Interviewer: The target is a phospholipase/carboxylesterase/thioesterase domain-containing protein from Actinomycetota: MTLAITKFSSGDTEDNAEHAVLFLHGYGADENDLPDLISFLPDLPWYSPRAPIDLGGAYSWYKAEDLLKPTVTDLAESTAALWAWIDEYIPQESKLVLSGFSQGGLMATQLLRTRPERISGTVILSGFMALGDLPTDSQLEQAKPKVIYCRGAEDQRITKEAIATLNTWLQTKTRAITKTYPGLGHSVDERVMRDVAQYITSQLS

The starting design is a 74-residue minibinder: MEEESEFTLNDDNYREAEHFAFEGTQYAYKDGKLYRYDPELEKYKLLAKVRYSELFFFNSSKRAEVIERILREQ

Backbone model:
Amino acid sequence: MTLAITKFSSGDTEDNAEHAVLFLHGYGADENDLPDLISFLPDLPWYSPRAPIDLGGAYSWYKAEDLLKPTVTDLAESTAALWAWIDEYIPQESKLVLSGFSQGGLMATQLLRTRPERISGTVILSGFMALGDLPTDSQLEQAKPKVIYCRGAEDQRITKEAIATLNTWLQTKTRAITKTYPGLGHSVDERVMRDVAQYITSQLS
Amino acid sequence: MEEESEFTLNDDNYREAEHFAFEGTQYAYKDGKLYRYDPELEKYKLLAKVRYSELFFFNSSKRAEVIERILREQ
């Protein structure tokens, strides 16, 4: 059986919105983990799908031998499932403002790397990326979309190798705004959300 | 899948969980579940289901409020 997304949360939805926020939760969380963050952001429709792999009442986006070093092959089924769900539930005319935390930050990079034309903003919170090349990577090198990458200086969950890999990719494929927050671990705080709100506002104008 | 209600220090759940101390007691968090260590039984016992963001976003004082609420409800 192919992976499928079977539940989600949403709010403030409307058919003609130019932009919608897509929340992508971390490993071992669910569709209700991130939506409270909307209170820091511009007034936009939002969606928060539940990752397709059930861990026993908590959810994962993908399987891999090392969950911090997945390959683009490991992500293929999950990426397809997420796009199928987006195509069904988010109006086609709405561009996506991606907002992913941890493993969900990886999923944000996967969406940007597979259908960049559908995306109007990318927020990577304590994230990383899948290893390997994708067909659209050369398109991104030309377009260099603006993204924001936020991480805690004290984050012990995301390895230095994973951070370096993401930073190298961001330098060549995007115009990244990179923020590292003193005293913050694998987490999000008011400083992060202030910077994210500024970024998202700049992408809507 | 069966919900895990407790685990020991030798369990994979112990190694995979995020650990923290609060008011002299050890806690572990994994997959939406908060566990509290019982030193007499030498086990972590399920205390509550709670979202990651409730415990770990925005500062440790929110964590304290969440844990105190959960303990009052026991």

Where do they meet?

Designer: The target offers a hydrophobic patch around Leu34, Leu37, Phe40, Phe101 and Val188, bordered by polar residues such as Asp33, Arg157 and His186. The binder meets it mainly through its second helix and the adjoining loops. Every structure and outcome here is a computed prediction rather than a measurement.

Interviewer: The first candidate is Asp31→Glu/Arg51→Glu/Tyr52→Phe/Ser53→Asp. Binder Asp31 grazes the target, Arg51 rests on target Asn32, and Tyr52 and Ser53 hydrogen-bond to target Asp33. Would binding suffer?

Designer: Yes, predicted binding suffers badly, and no reliable pose emerges. New negative charges near target Asp33 could be repelled, but no edit is isolated.

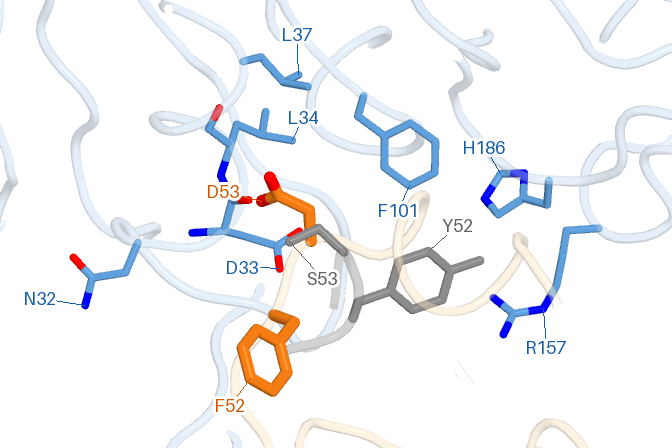
Binder edits Ser53→Asp/Tyr52→Phe with target Asp33, Phe101 and His186; close-ups show old side chains gray, new ones orange and target residues blue. Dashes in these pictures mark polar contacts in a single prediction; the description keeps to bonds found in a majority of the models.

Interviewer: Take Met1→Phe/Asp31→Asn/Arg51→Thr/Tyr52→Asn. Binder Met1 has no lasting contact, while Tyr52 also lies against target Phe101 and hydrogen-bonds to the His186 backbone. Is this worse than the incumbent, our best design so far?

Designer: Yes, it is predicted to bind far worse, without a dependable placement. Asparagine lacks tyrosine's ring and reach, though the other edits may contribute.

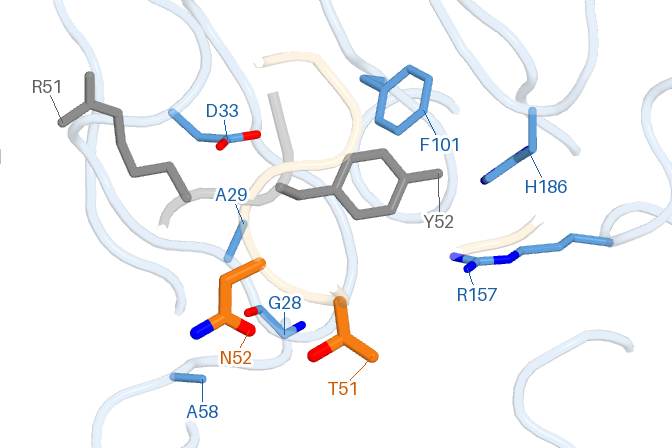
Binder edits Tyr52→Asn/Arg51→Thr with target Asp33, Phe101 and His186.

Interviewer: Is Arg51→Ile alone, changing the loop residue against target Asn32, a downgrade?

Designer: Yes, a large predicted downgrade, leaving the pose uncertain. Isoleucine's branched, nonpolar side chain probably suits this polar edge poorly.

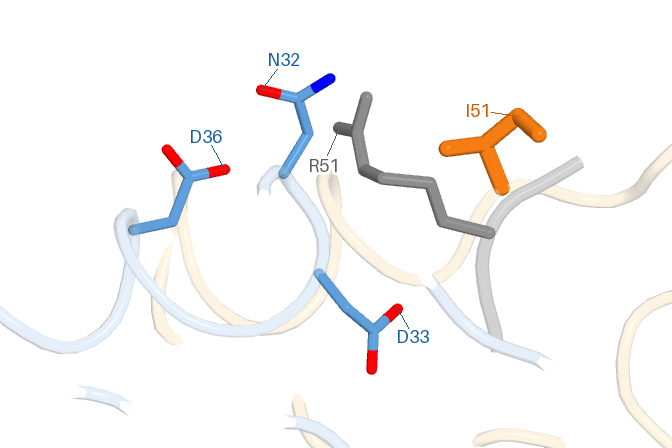
Binder edit Arg51→Ile with target Asn32, Asp33 and Asp36.

Interviewer: Binder Phe57 nestles among target Leu34, Leu37, Phe101, Ser187 and Val188. Should I prioritize Phe57→Arg?

Designer: No, predicted binding falls sharply, and the model cannot settle on a complex. Burying a charge in place of a ring among mostly hydrophobic neighbours is likely to be costly.

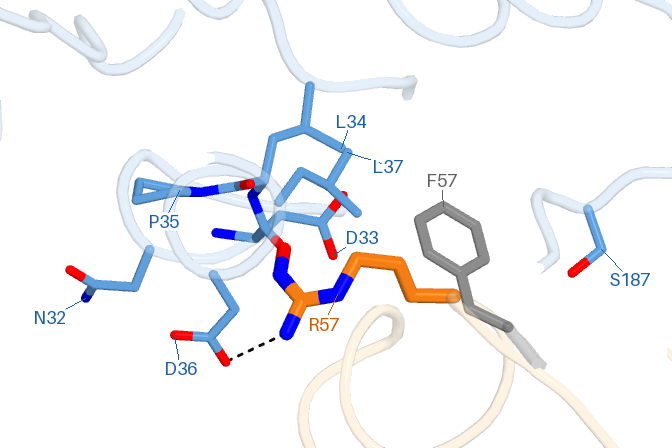
Binder edit Phe57→Arg with target Leu34, Leu37 and Ser187.

Interviewer: Binder Phe58 touches target Leu37, Phe40, Asp189, Glu190 and Met193, and its backbone hydrogen-bonds to that of Val188. Does Phe58→Met weaken or strengthen the grip?

Designer: It strengthens the predicted grip, so this becomes the incumbent. Methionine keeps the backbone bond and the contacts with target Phe40, Asp189 and Glu190, but gives up Leu37 and Met193. Those contacts don't explain the gain; perhaps a flexible hydrophobic chain fits more easily than a rigid ring.

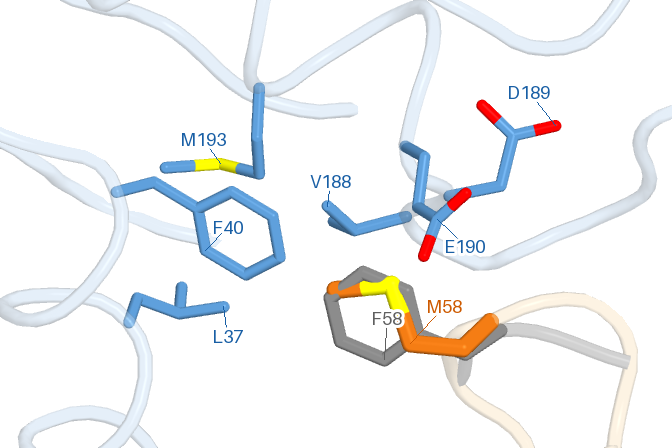
Binder edit Phe58→Met with target Phe40, Val188, Asp189 and Glu190.

Interviewer: Characterise Arg51→Leu/Tyr52→Glu/Ser53→Glu/Phe56→Tyr. Binder Arg51 now also forms a salt bridge with target Asp36, Tyr52 and Ser53 hold target Asp33, and Phe56's backbone hydrogen-bonds to target Ser187.

Designer: Strongly unfavourable in the prediction, with no trustworthy pose. Removing a positive charge and adding glutamates near the target's aspartates plausibly causes repulsion, although the edits can't be judged separately.

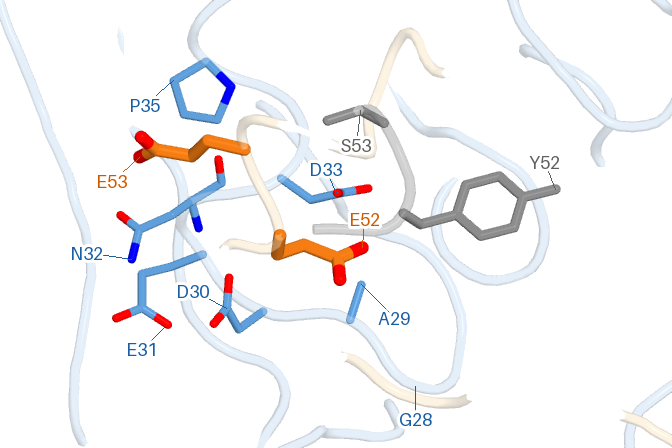
Binder edits Ser53→Glu/Tyr52→Glu with target Asp30, Asn32 and Asp33.

Interviewer: Glu18, on the binder's first strand, forms a salt bridge with target Arg157. With Glu18→Lys, would binding suffer?

Designer: Yes, modelled binding drops steeply and the placement becomes unreliable. The reversal would put two positive charges together, which suggests that this pairing matters despite lying outside the main binding segment.

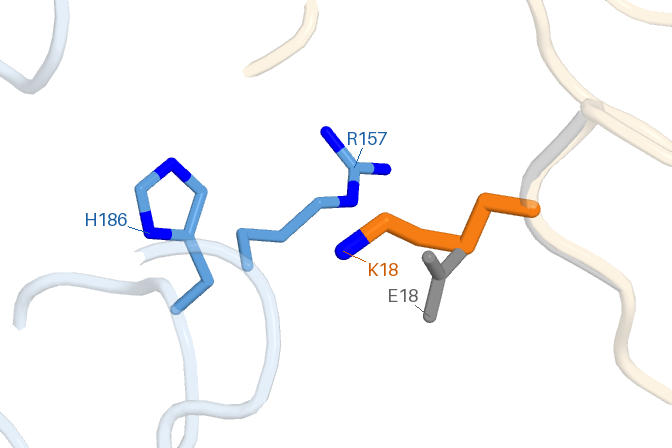
Binder edit Glu18→Lys with target Arg157 and His186.

Interviewer: Arg51→Gln replaces the partner of target Asn32 and Asp36. Is that a worse binder?

Designer: No, it is predicted to bind about the same, and the incumbent stays. Glutamine loses the salt bridge but hydrogen-bonds to target Asp30 and rests against Asn32 and Asp33. Set beside isoleucine, this suggests that a long polar side chain matters more here than positive charge.

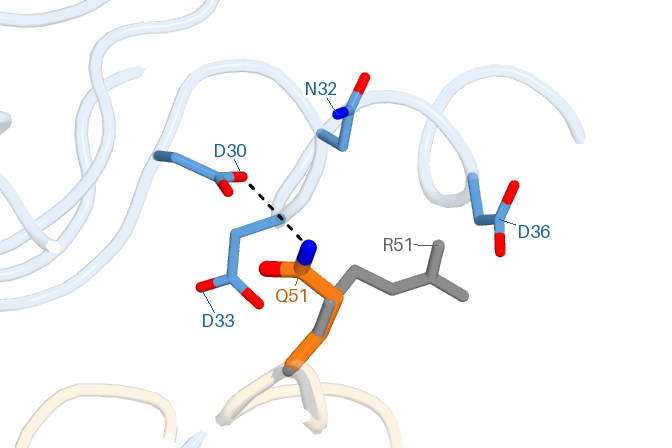
Binder edit Arg51→Gln with target Asp30, Asn32, Asp33 and Asp36.

Interviewer: Binder Met58 lies against target Phe40, Asp189 and Glu190. Should Met58→Lys count as a downgrade?

Designer: Yes, a severe one by prediction, with no convincing pose. The acidic neighbours might seem to invite lysine, but phenylalanine and methionine both fare much better, so hydrophobic contact with target Phe40 probably counts for more.

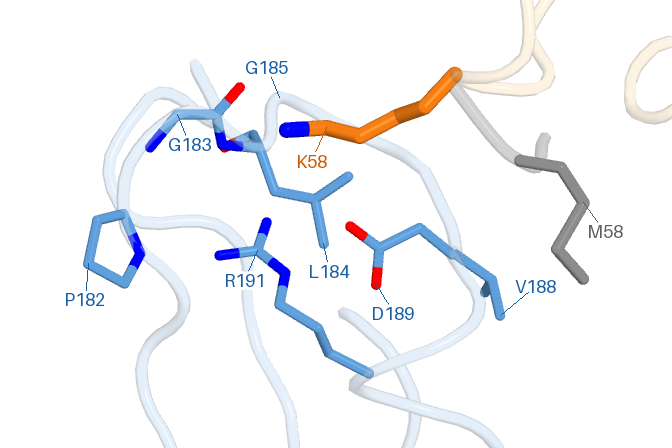
Binder edit Met58→Lys with target Val188, Asp189 and Arg191.

Interviewer: Binder Ser53 sits against target Asp33, hydrogen-bonding to both its side chain and its backbone. Does Ser53→Arg deserve priority?

Designer: No, expected binding falls a long way, and no clear pose remains. Arginine complements aspartate in charge, but is probably too large for the close fit that serine makes.

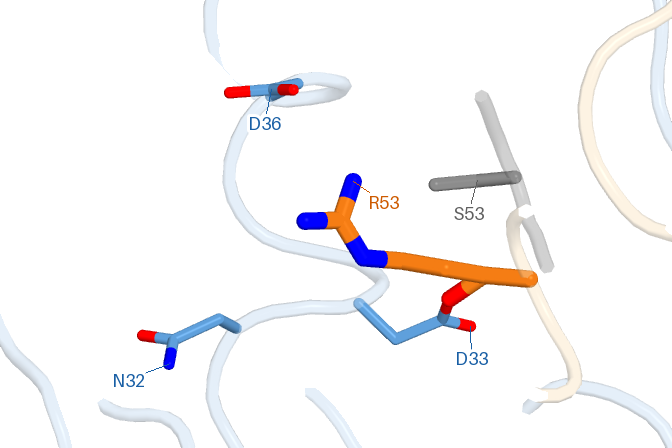
Binder edit Ser53→Arg with target Asn32, Asp33 and Asp36.

Interviewer: Consider Tyr52→Leu/Met58→Phe/Val66→Ile/Arg69→Glu. Binder Tyr52 touches target Asp33, Phe101 and His186, and Met58 touches target Phe40 and Val188. Val66 and Arg69, in the third helix, have no stable contacts. Weaker or stronger?

Designer: Much weaker in the model, and the binder sits differently. Leu52 keeps the backbone bond to target Asp33 and meets Leu34, Phe101 and Val188, but loses His186. Positions 58, 66 and 69 make no lasting contact. Since Phe58 is well seated in the starting design, its detachment probably reflects the changed pose.

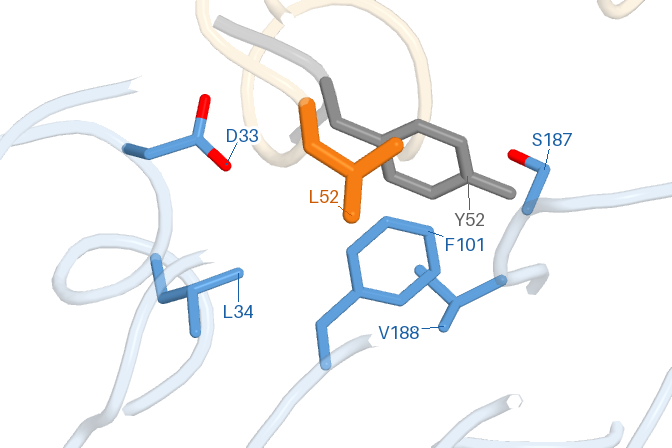
Binder edit Tyr52→Leu with target Asp33, Leu34, Phe101 and Val188.

Interviewer: How would you characterise Gln26→Glu/Asp31→Trp/Lys49→Arg/Lys62→Arg? Binder Asp31 only brushes target Tyr27, Gly28, Leu55 and Ala58, and the others have no persistent contacts.

Designer: Favourable: predicted binding improves, and all these edits pass into the new incumbent. Trp31 settles against the loop residues that aspartate only brushed, Arg49 grazes target Gly57, and Glu26 and Arg62 make no regular contact. A broad ring covering a largely nonpolar surface is the likeliest explanation, but no variant isolates it.

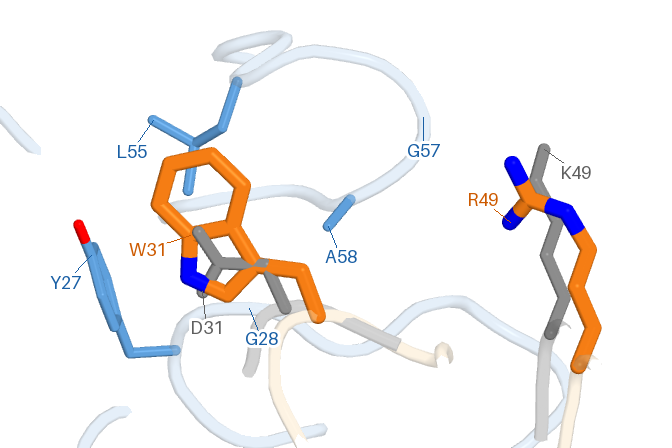
Binder edits Asp31→Trp/Lys49→Arg with target Tyr27, Gly28, Leu55, Gly57 and Ala58.

Interviewer: Now Glu2→Arg/Tyr52→Phe/Ser53→Phe/Met58→Gln. Binder Glu2 has no regular partner, Tyr52 and Ser53 bond to target Asp33, and Met58 meets target Phe40. Would binding suffer?

Designer: Yes, heavily according to the prediction, which finds no secure pose. The edits remove the hydroxyls at 52 and 53 and make 58 polar; any of these could contribute.

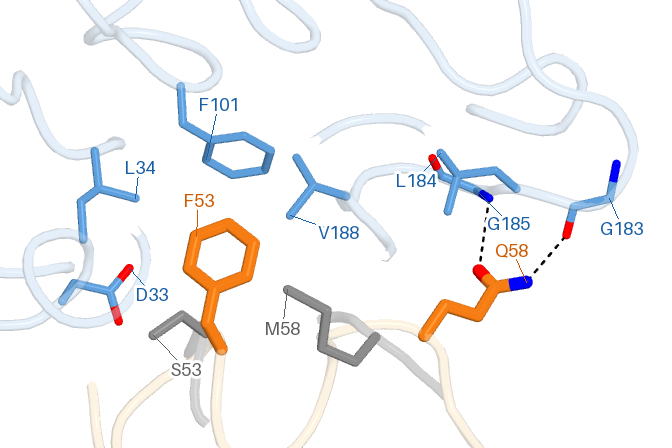
Binder edits Met58→Gln/Ser53→Phe with target Asp33, Leu34, Phe101 and Val188.

Interviewer: With only Ser53→Phe, replacing that hydrogen-bonding partner of target Asp33, is the binder worse than the incumbent?

Designer: Yes, it is computed to bind far worse. Phe53 leaves target Asp33 and lies against Leu34, Phe101, Ser187 and Val188. Binder Phe57 loses target Leu34, Phe101 and Ser187, picking up Phe40 and Asp189 instead. The new ring apparently displaces the existing one, while serine's hydrogen bonds are lost.

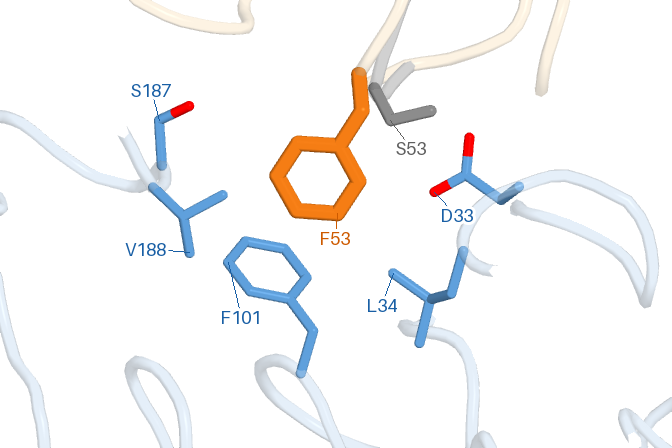
Binder edit Ser53→Phe with target Asp33, Leu34, Phe101, Ser187 and Val188.

Interviewer: Is Glu2→Asn/Arg49→Thr/Arg51→Ile/Tyr52→His a downgrade? Binder Glu2 is free, and Arg49 skims target Gly57. Arg51 contacts target Asn32, Asp33 and Asp36, while Tyr52 contacts target Asp33, Phe101 and His186.

Designer: Yes, a major predicted downgrade. Ile51 keeps only target Asp33, His52 keeps only Phe101, and Asn2 and Thr49 have no stable partners. Elsewhere, binder Glu18 loses its salt bridge and Trp31 loses target Gly28 and Ala58. Losing polar bonds at 51 and 52 may loosen the wider interface, consistent with the earlier result for Arg51→Ile alone.

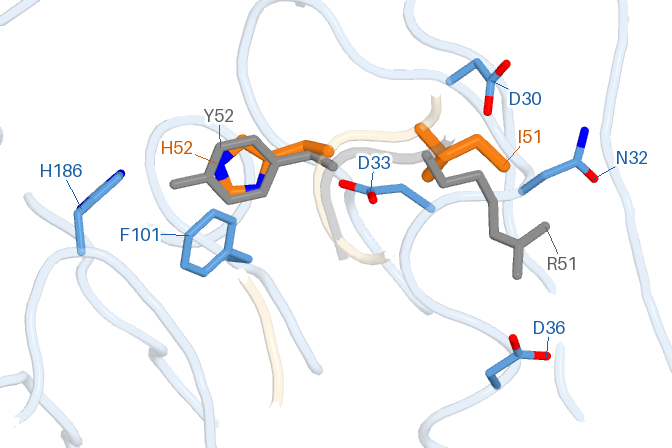
Binder edits Tyr52→His/Arg51→Ile with target Asn32, Asp33, Asp36, Phe101 and His186.

Interviewer: Should I prioritize Glu2→Ala, where the glutamate has no lasting target contact?

Designer: There is no particular reason to: predicted binding is essentially unchanged, and the incumbent stays. Alanine makes no contact either, as might be expected so far from the interface.

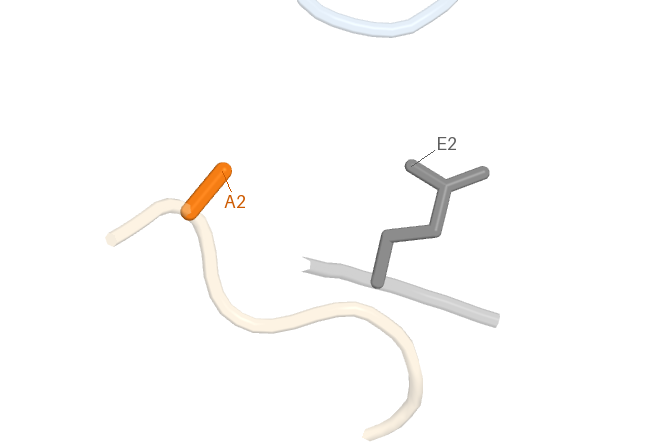
Binder edit Glu2→Ala, with no target residue close enough to be drawn.

Interviewer: Which design comes out best overall?

Designer: The one carrying Gln26→Glu/Asp31→Trp/Lys49→Arg/Phe58→Met/Lys62→Arg. It is predicted to bind far better than the start, with a confidently modelled interface.

Its sequence is: MEEESEFTLNDDNYREAEHFAFEGTEYAYKWGKLYRYDPELEKYKLLARVRYSELFFMNSSRRAEVIERILREQ

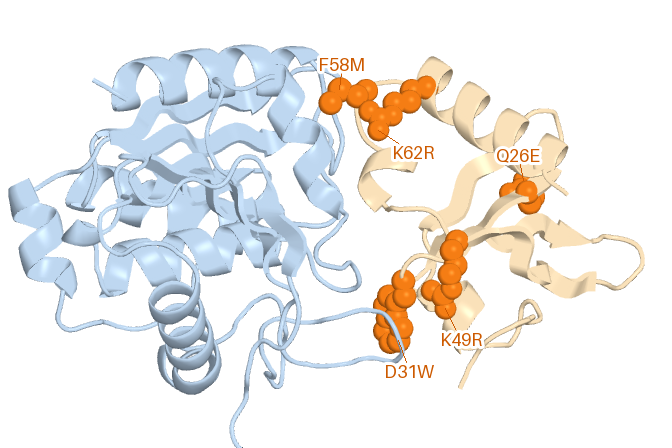
The whole final complex, with the target pale blue, the binder pale orange and side chains that differ from the start as orange spheres.

Interviewer: What does this target want from a binder?

Designer: The predictions favor a hydrophobic centre held by well-fitted polar contacts. Binder Phe57 fills the patch around target Leu34, Leu37 and Phe101, and methionine is preferred at 58, beside target Phe40. Backbone hydrogen bonds from binder 56 and 58 reach target Ser187 and Val188. Trp31 covers target Tyr27 and Leu55, though its benefit is inferred from a combined edit.

Around that centre, they favor an acidic residue at binder 18 facing target Arg157, arginine or glutamine at 51 beside target Asn32, and a small serine at 53 against target Asp33. Tyr52, spanning target Phe101 and His186, looks worth keeping, although it is never edited alone.

They argue against positive charges at binder 18, 57 or 58, isoleucine at 51, bulky side chains at 53 and, more tentatively, added acids near target Asp33.